# Reading the interface of a Ferrimonas-targeting minibinder

The starting design is a 72-residue minibinder modelled against a Ferrimonas protein containing a regulator of ribonuclease activity B domain.

Target: MAFPNDANGELLSLMQQEGIDLTQPYMLDFYVVFGSEKQGQLTAEAVTEAFPGAGVFLNLSEDTGQWELRLQQEMVPEYEAIGAIEARLAELAKPFKGKTDGWGMLEPEDEEE

Starting binder: QKRFRRRAKELLERLIRKAAERRKGDFDVTIDFSPDEYYVYIYMDAKSEHLEELLIRLARFLRFRAKIKEIQ

The binder's two helices lie against the target's helix around Glu10 to Glu18. Helix 2 also meets the target's strand near Trp103, and several binder arginines pair with acidic target side chains.

However plausible they look, all structures and binding outcomes here are computed, not measured. Each candidate is built on and compared with the incumbent, the best design so far. Residues below are the binder's unless marked as the target's.

## Lysine 67 to arginine

Q: Say we make this swap in strand 3. Is the prediction a gain, a loss or no real change in binding?

A: No real change, so the incumbent stays. Both positive side chains only graze target Asp63 and Thr64.

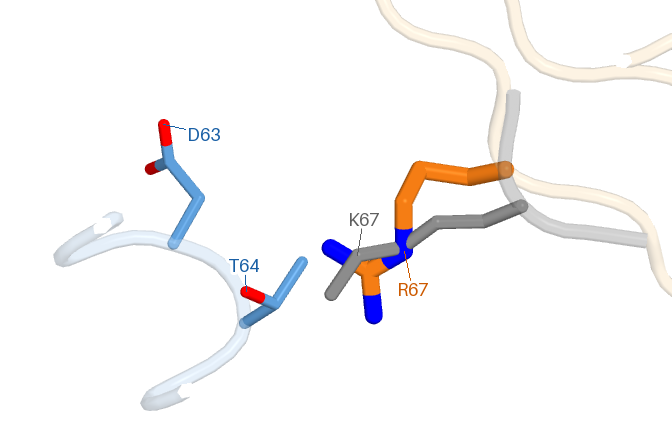
Lysine 67 (gray, old) to arginine (orange, new) is shown with target Asp63 and Thr64 (blue). These views use one predicted model apiece and draw its polar contacts as dashes; the discussion ignores those that don't recur across predictions.

## Arginine 23 to phenylalanine

Q: In what direction, if any, does this helix 1 swap move predicted binding?

A: Sharply downward. Arg23 forms a salt bridge with target Glu10, while phenylalanine finds no lasting contact. An uncharged ring probably cannot replace that pairing.

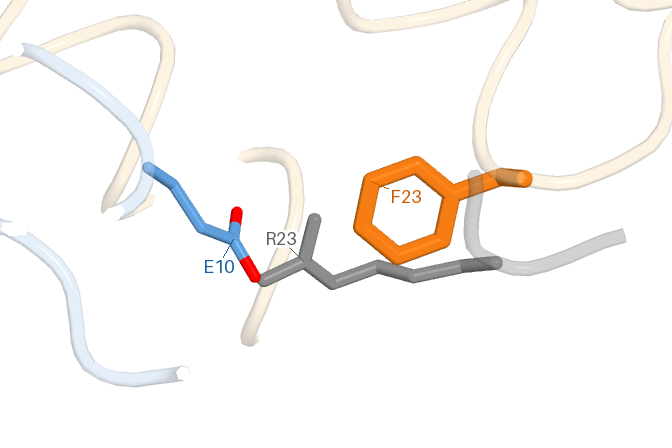
Arginine 23 to phenylalanine is shown with target Glu10.

## Phenylalanine 61 to alanine

Q: Where does this helix 2 swap belong: predicted stronger binder, weaker binder or no change?

A: Stronger binder, and the new incumbent. The ring rests against target Met15, Ile20, Met105 and Leu106. Alanine packs against target Leu11 instead, keeping backbone hydrogen bonds to target Met105 and Leu106. A smaller side chain may let the helix seat more comfortably.

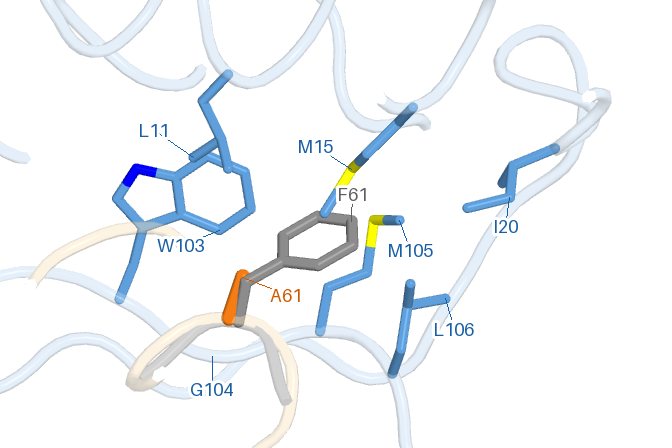
Phenylalanine 61 to alanine is shown with target Leu11, Met15, Ile20 and Trp103 through Leu106.

## Phenylalanine 4 to tryptophan, arginine 22 to glutamate

Q: Suppose we make both swaps. Predicted gain, loss or no real change?

A: A large loss. Trp4, in the opening loop, gains packing against target Leu106. On helix 1, Glu22 forfeits arginine's hydrogen bonds to target Ser13 and Gln17 and brings negative charge near target Glu10. That is the likelier cause, though neither swap is isolated.

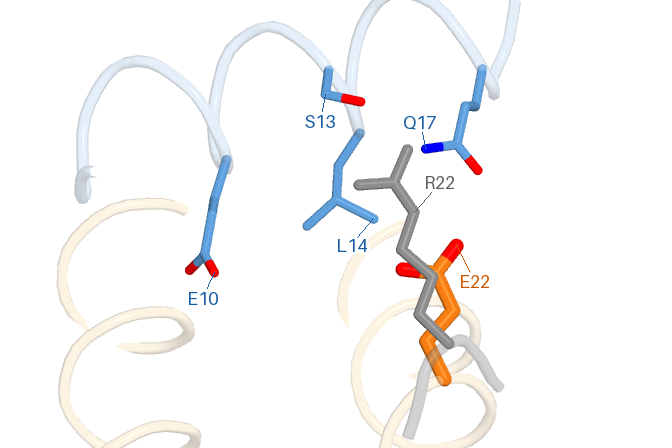
Arginine 22 to glutamate is shown with target Glu10, Ser13, Leu14 and Gln17.

## Glutamate 53 to glutamine

Q: Which way, if any, does this helix 2 swap move predicted binding?

A: Downward. Glu53 packs against target Ala7, which glutamine only brushes. The charge might also steady the binder's own helix.

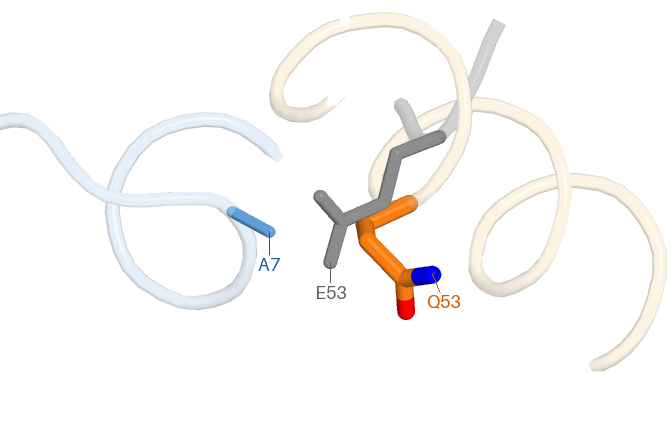
Glutamate 53 to glutamine is shown with target Ala7.

## Lysine 2 to arginine, arginine 63 to glycine

Q: Sort this pair of loop swaps: predicted stronger, weaker or unchanged?

A: Much weaker. Arg2 scarcely reaches the target. Gly63 loses salt bridges to target Asp29 and Glu107 and a hydrogen bond to target Met27's backbone, and the binder shifts position. Losing this anchor probably matters most, though the swaps come together.

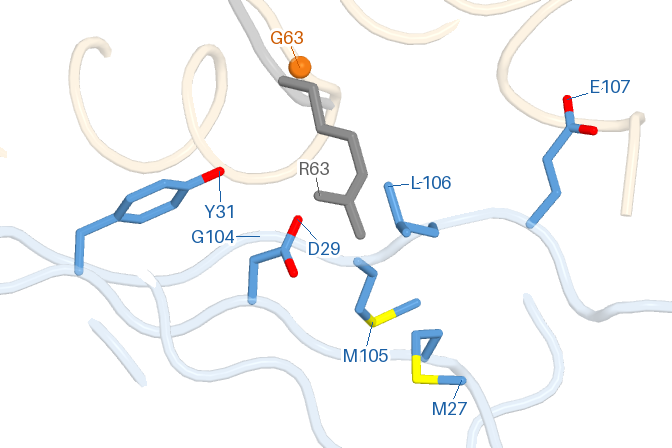
Arginine 63 to glycine is shown with target Met27, Asp29, Tyr31 and Glu107.

## Arginine 5 to tyrosine, tyrosine 39 to asparagine

Q: Say we introduce both. Is a gain, a loss or no real change expected?

A: A loss. Tyr5 gives up arginine's faint contact with target Asp110. In strand 2, Asn39 keeps tyrosine's hydrogen bond to target Asp63 but loses its packing. Either could be responsible.

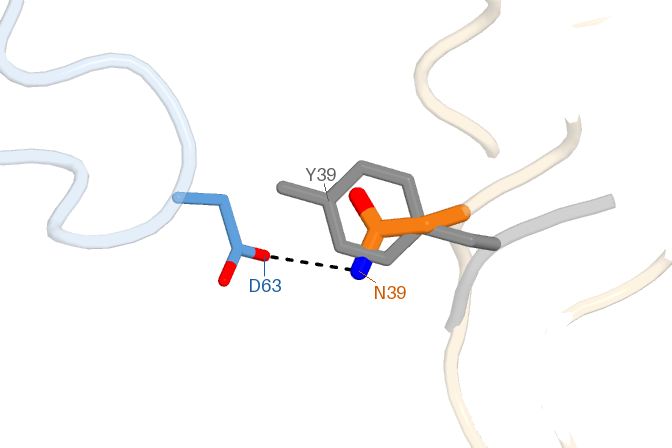
Tyrosine 39 to asparagine is shown with target Asp63.

## Arginine 22 to asparagine, leucine 62 to lysine

Q: In what direction, if any, does this pair move predicted binding?

A: Far downward. The shorter Asn22 loses the hydrogen bonds to target Ser13 and Gln17. On helix 2, Lys62 trades packing against target Leu106 and Pro108 for a salt bridge with target Glu107, which apparently cannot offset the combined losses.

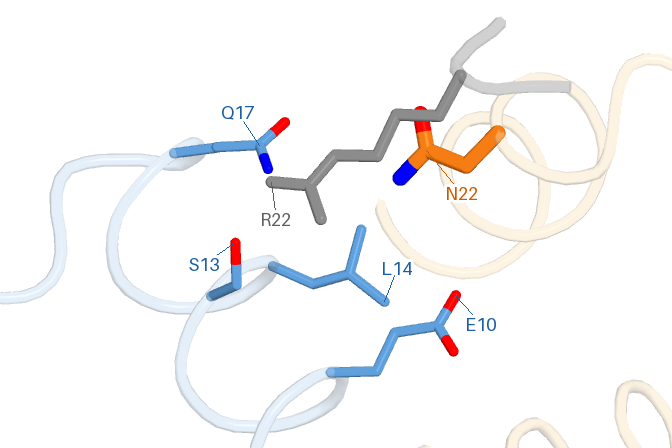
Arginine 22 to asparagine is shown with target Glu10, Ser13, Leu14 and Gln17.

## Phenylalanine 4 to arginine

Q: Which bin fits this loop swap: predicted stronger, weaker or unchanged?

A: About unchanged, and it is not kept. Phenylalanine grazes target Asp110, and arginine only skims target Pro108 through Asp110, forming no salt bridge.

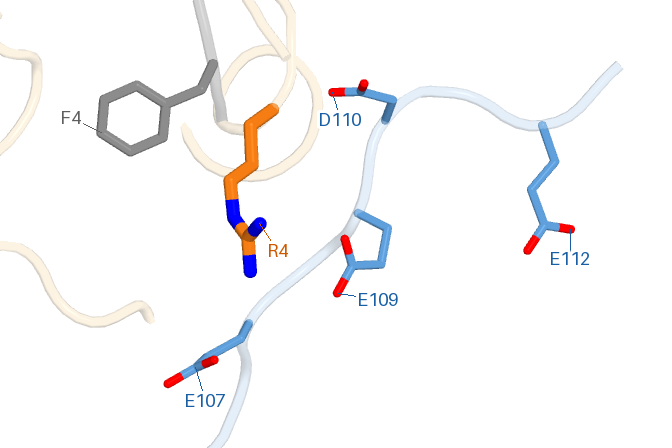
Phenylalanine 4 to arginine is shown with target Glu107, Glu109, Asp110 and Glu112.

## Arginine 6 to phenylalanine, arginine 14 to aspartate

Q: Suppose helix 1 takes both swaps. Predicted gain, loss or no real change?

A: A loss. Phe6 gains hydrophobic packing against target Ile20 and Leu106, but Asp14 replaces a salt bridge to target Glu18 with like charges close together. Repulsion plausibly outweighs the packing.

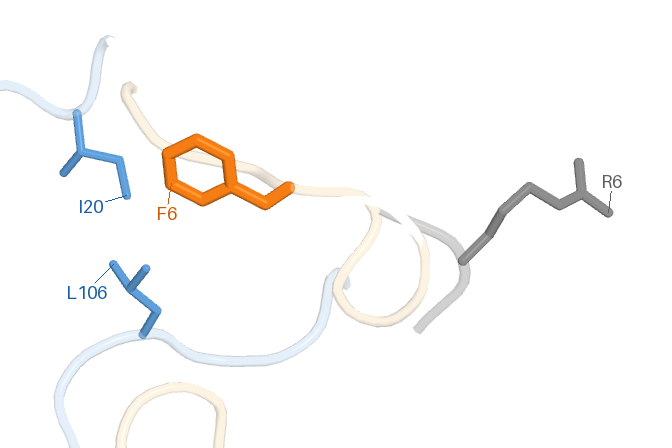
Arginine 6 to phenylalanine is shown with target Ile20 and Leu106, the old binder overlaid on the new pose.

## Arginine 22 to glutamine, arginine 60 to serine

Q: Which way, if any, do these swaps move predicted binding?

A: Downward. Gln22 loses the hydrogen bonds to target Ser13 and Gln17. On helix 2, Ser60 hydrogen-bonds to target Trp103's backbone but loses salt bridges to target Glu68 and Asp101 and packing against target Tyr31. Both sites seem to suit a long, positive side chain.

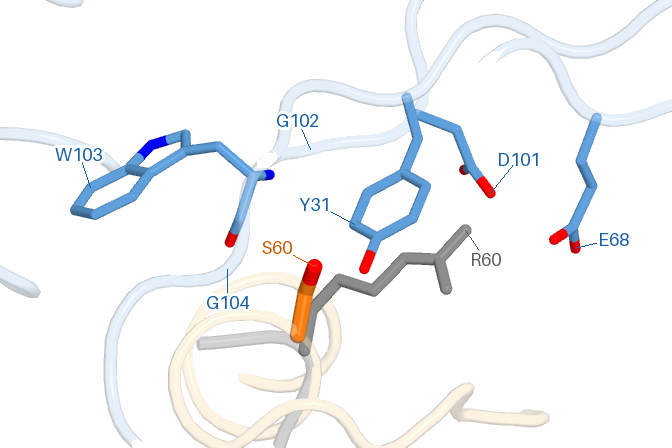
Arginine 60 to serine is shown with target Tyr31, Glu68, Asp101 and Trp103.

## Arginine 57 to lysine

Q: Sort this helix 2 swap: predicted stronger, weaker or unchanged?

A: About unchanged, so the incumbent stays. Lysine preserves the packing against target Ala7, the hydrogen bond to target Asn8 and the salt bridge with target Glu86.

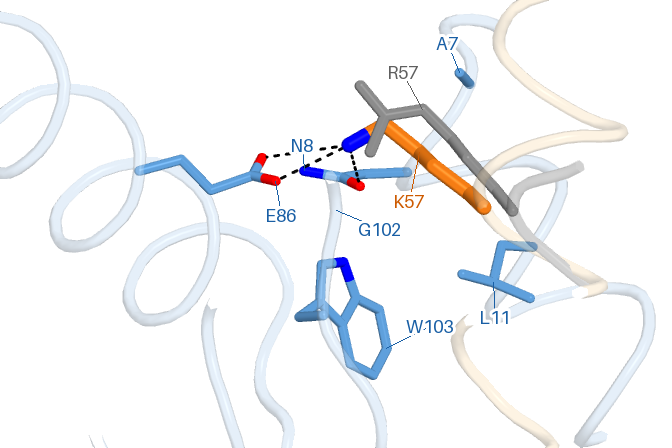
Arginine 57 to lysine is shown with target Ala7, Asn8 and Glu86.

## Serine 34 to leucine

Q: Say we make this loop swap. Predicted gain, loss or no real change?

A: A gain, and Leu34 joins Ala61 in the incumbent. Neither serine nor leucine holds a target contact. Arg63 newly packs against target Met105, but the contacts offer no clear explanation.

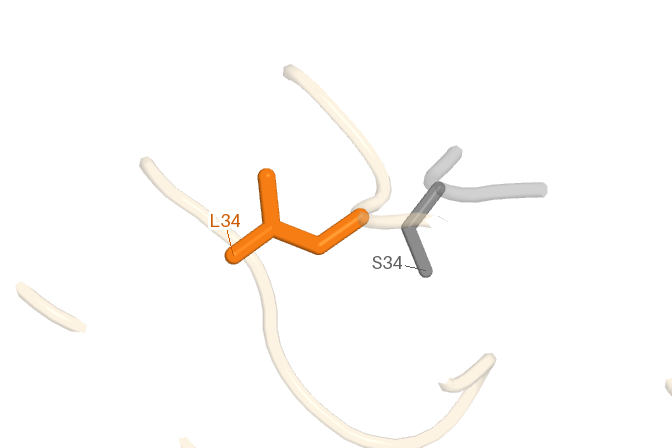
Serine 34 to leucine is shown, with no target residue near enough to draw.

## Aspartate 36 to arginine

Q: In what direction, if any, does this loop swap move predicted binding?

A: Sharply downward. Asp36 sits near the like-charged target Asp63, yet arginine only brushes that residue. Meanwhile, Arg6 and Arg7 lose backbone hydrogen bonds to target Asp110. Aspartate may help shape the binder's loop.

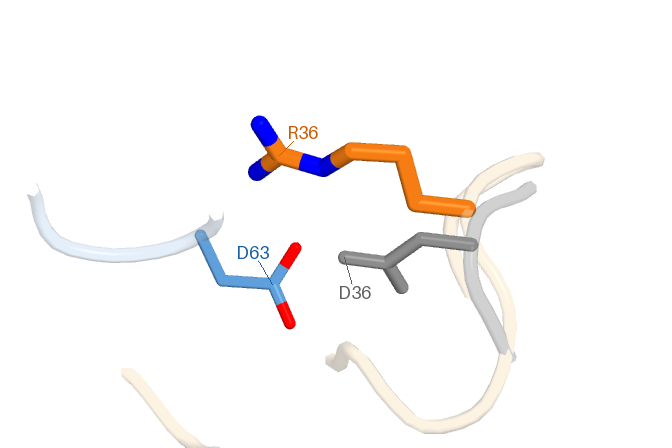
Aspartate 36 to arginine is shown with target Asp63.

## Proline 35 to glycine, leucine 54 to valine

Q: Where does this pair belong: predicted stronger, weaker or unchanged?

A: Weaker. Loop position 35 stays clear of the target. On helix 2, Val54 keeps target Glu10 and adds target Ala7, but loses leucine's packing against target Leu11 and Leu14. Valine is probably too short for that hydrophobic patch.

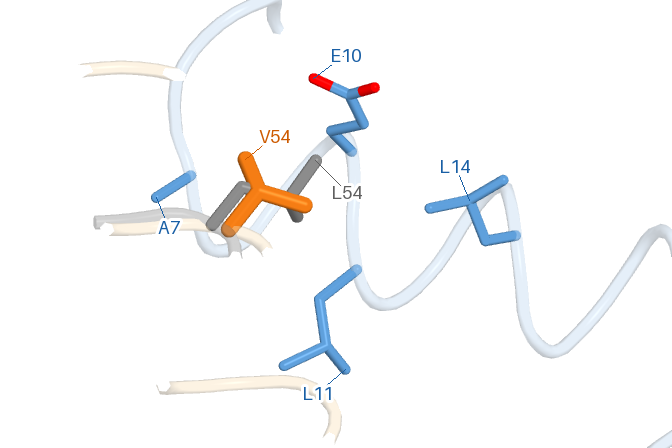
Leucine 54 to valine is shown with target Ala7, Glu10, Leu11 and Leu14.

## Phenylalanine 4 to arginine, proline 35 to glycine

Q: Suppose we combine these loop swaps. Predicted gain, loss or no real change?

A: A gain, and both enter the incumbent. Position 4 still only grazes target Asp110 and position 35 makes no steady contact, though Arg7 now packs against target Glu109. Arg4 alone changed little in an earlier incumbent, hinting at Gly35 or the combination, but the cause remains unclear.

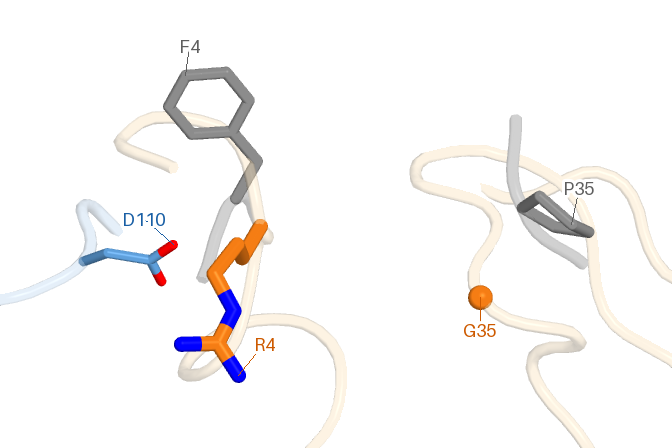
Phenylalanine 4 to arginine and proline 35 to glycine are shown with target Asp110.

## Phenylalanine 33 to arginine

Q: Which way, if any, does this loop swap move predicted binding?

A: Far downward. Neither side chain engages the target, but Arg22 loses its hold on target Leu14 and Gln17. The ring may support the binder's fold.

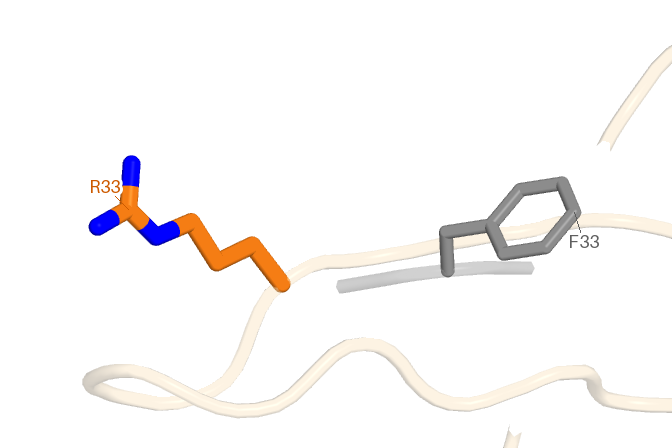
Phenylalanine 33 to arginine is shown with the old binder overlaid on the new pose and no target residue nearby.

## Tyrosine 39 to isoleucine

Q: Sort this strand 2 swap: predicted stronger, weaker or unchanged?

A: Much weaker. Both residues pack against target Asp63, so the local contacts do not explain it. Elsewhere, Arg7 and Leu62 lose packing against target Glu109 and Pro108, respectively. Asparagine also lacks the ring, which may matter here.

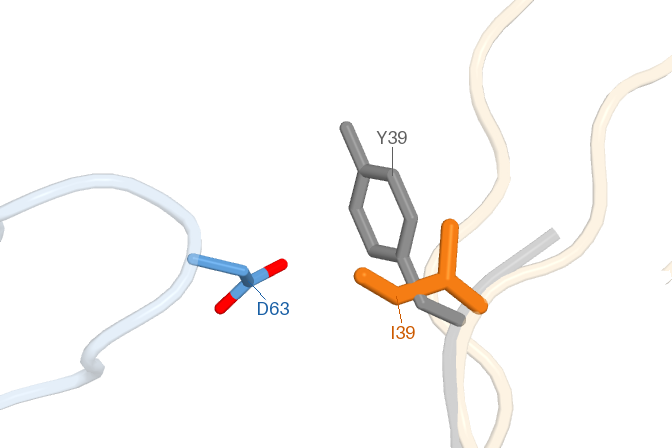
Tyrosine 39 to isoleucine is shown with target Asp63.

## Phenylalanine 33 to arginine, aspartate 36 to arginine

Q: Say the loop takes both swaps. Predicted gain, loss or no real change?

A: A large loss, as with each alone. Neither arginine settles against the target, and Arg22 again loses its hydrogen bond to target Gln17. A disturbed loop is a plausible cause.

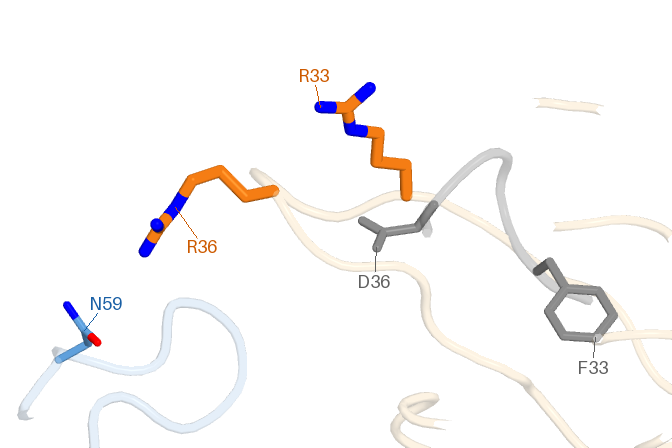
Phenylalanine 33 to arginine and aspartate 36 to arginine are shown with target Asn59, the old binder overlaid on the new pose.

## What this target wants

The best design carries Arg4, Leu34, Gly35 and Ala61. Its modelled interface is confident, and it is predicted to bind far better than the start.

Final binder: QKRRRRRAKELLERLIRKAAERRKGDFDVTIDFLGDEYYVYIYMDAKSEHLEELLIRLARALRFRAKIKEIQ

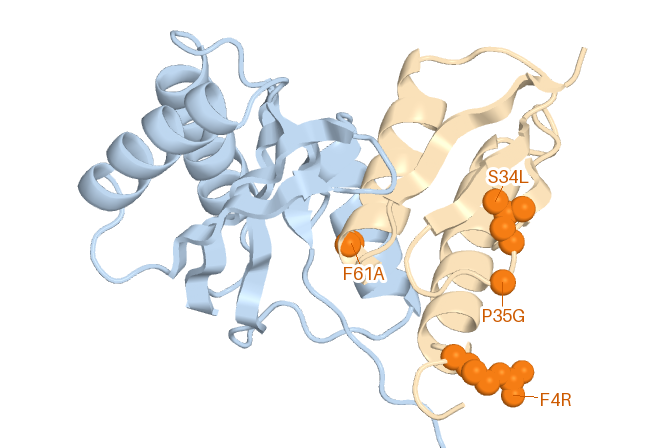
The final complex shows the target in pale blue, the binder in pale orange and changed side chains as orange spheres.

The predictions favor long, positive side chains facing the target's acids: Arg14 at target Glu18, Arg22 and Arg23 at target Glu10, Arg60 at target Glu68 and Asp101, and Arg63 at target Asp29 and Glu107. Lysine or arginine serves at 57. Of these, only 23 and 57 are tested singly.

Among the hydrophobic contacts, they favor small Ala61, with its backbone bonded to the target, and probably leucine at 54 and 62, covering target Leu11, Leu14, Leu106 and Pro108. They also favor keeping Glu53 and Tyr39.

They argue against acids at 14 or 22, shortening the anchoring side chains, and arginine at 33 or 36. Even against this acidic target, positive charge appears most useful where it reaches a partner, and a loop with little target contact can still sway predicted binding.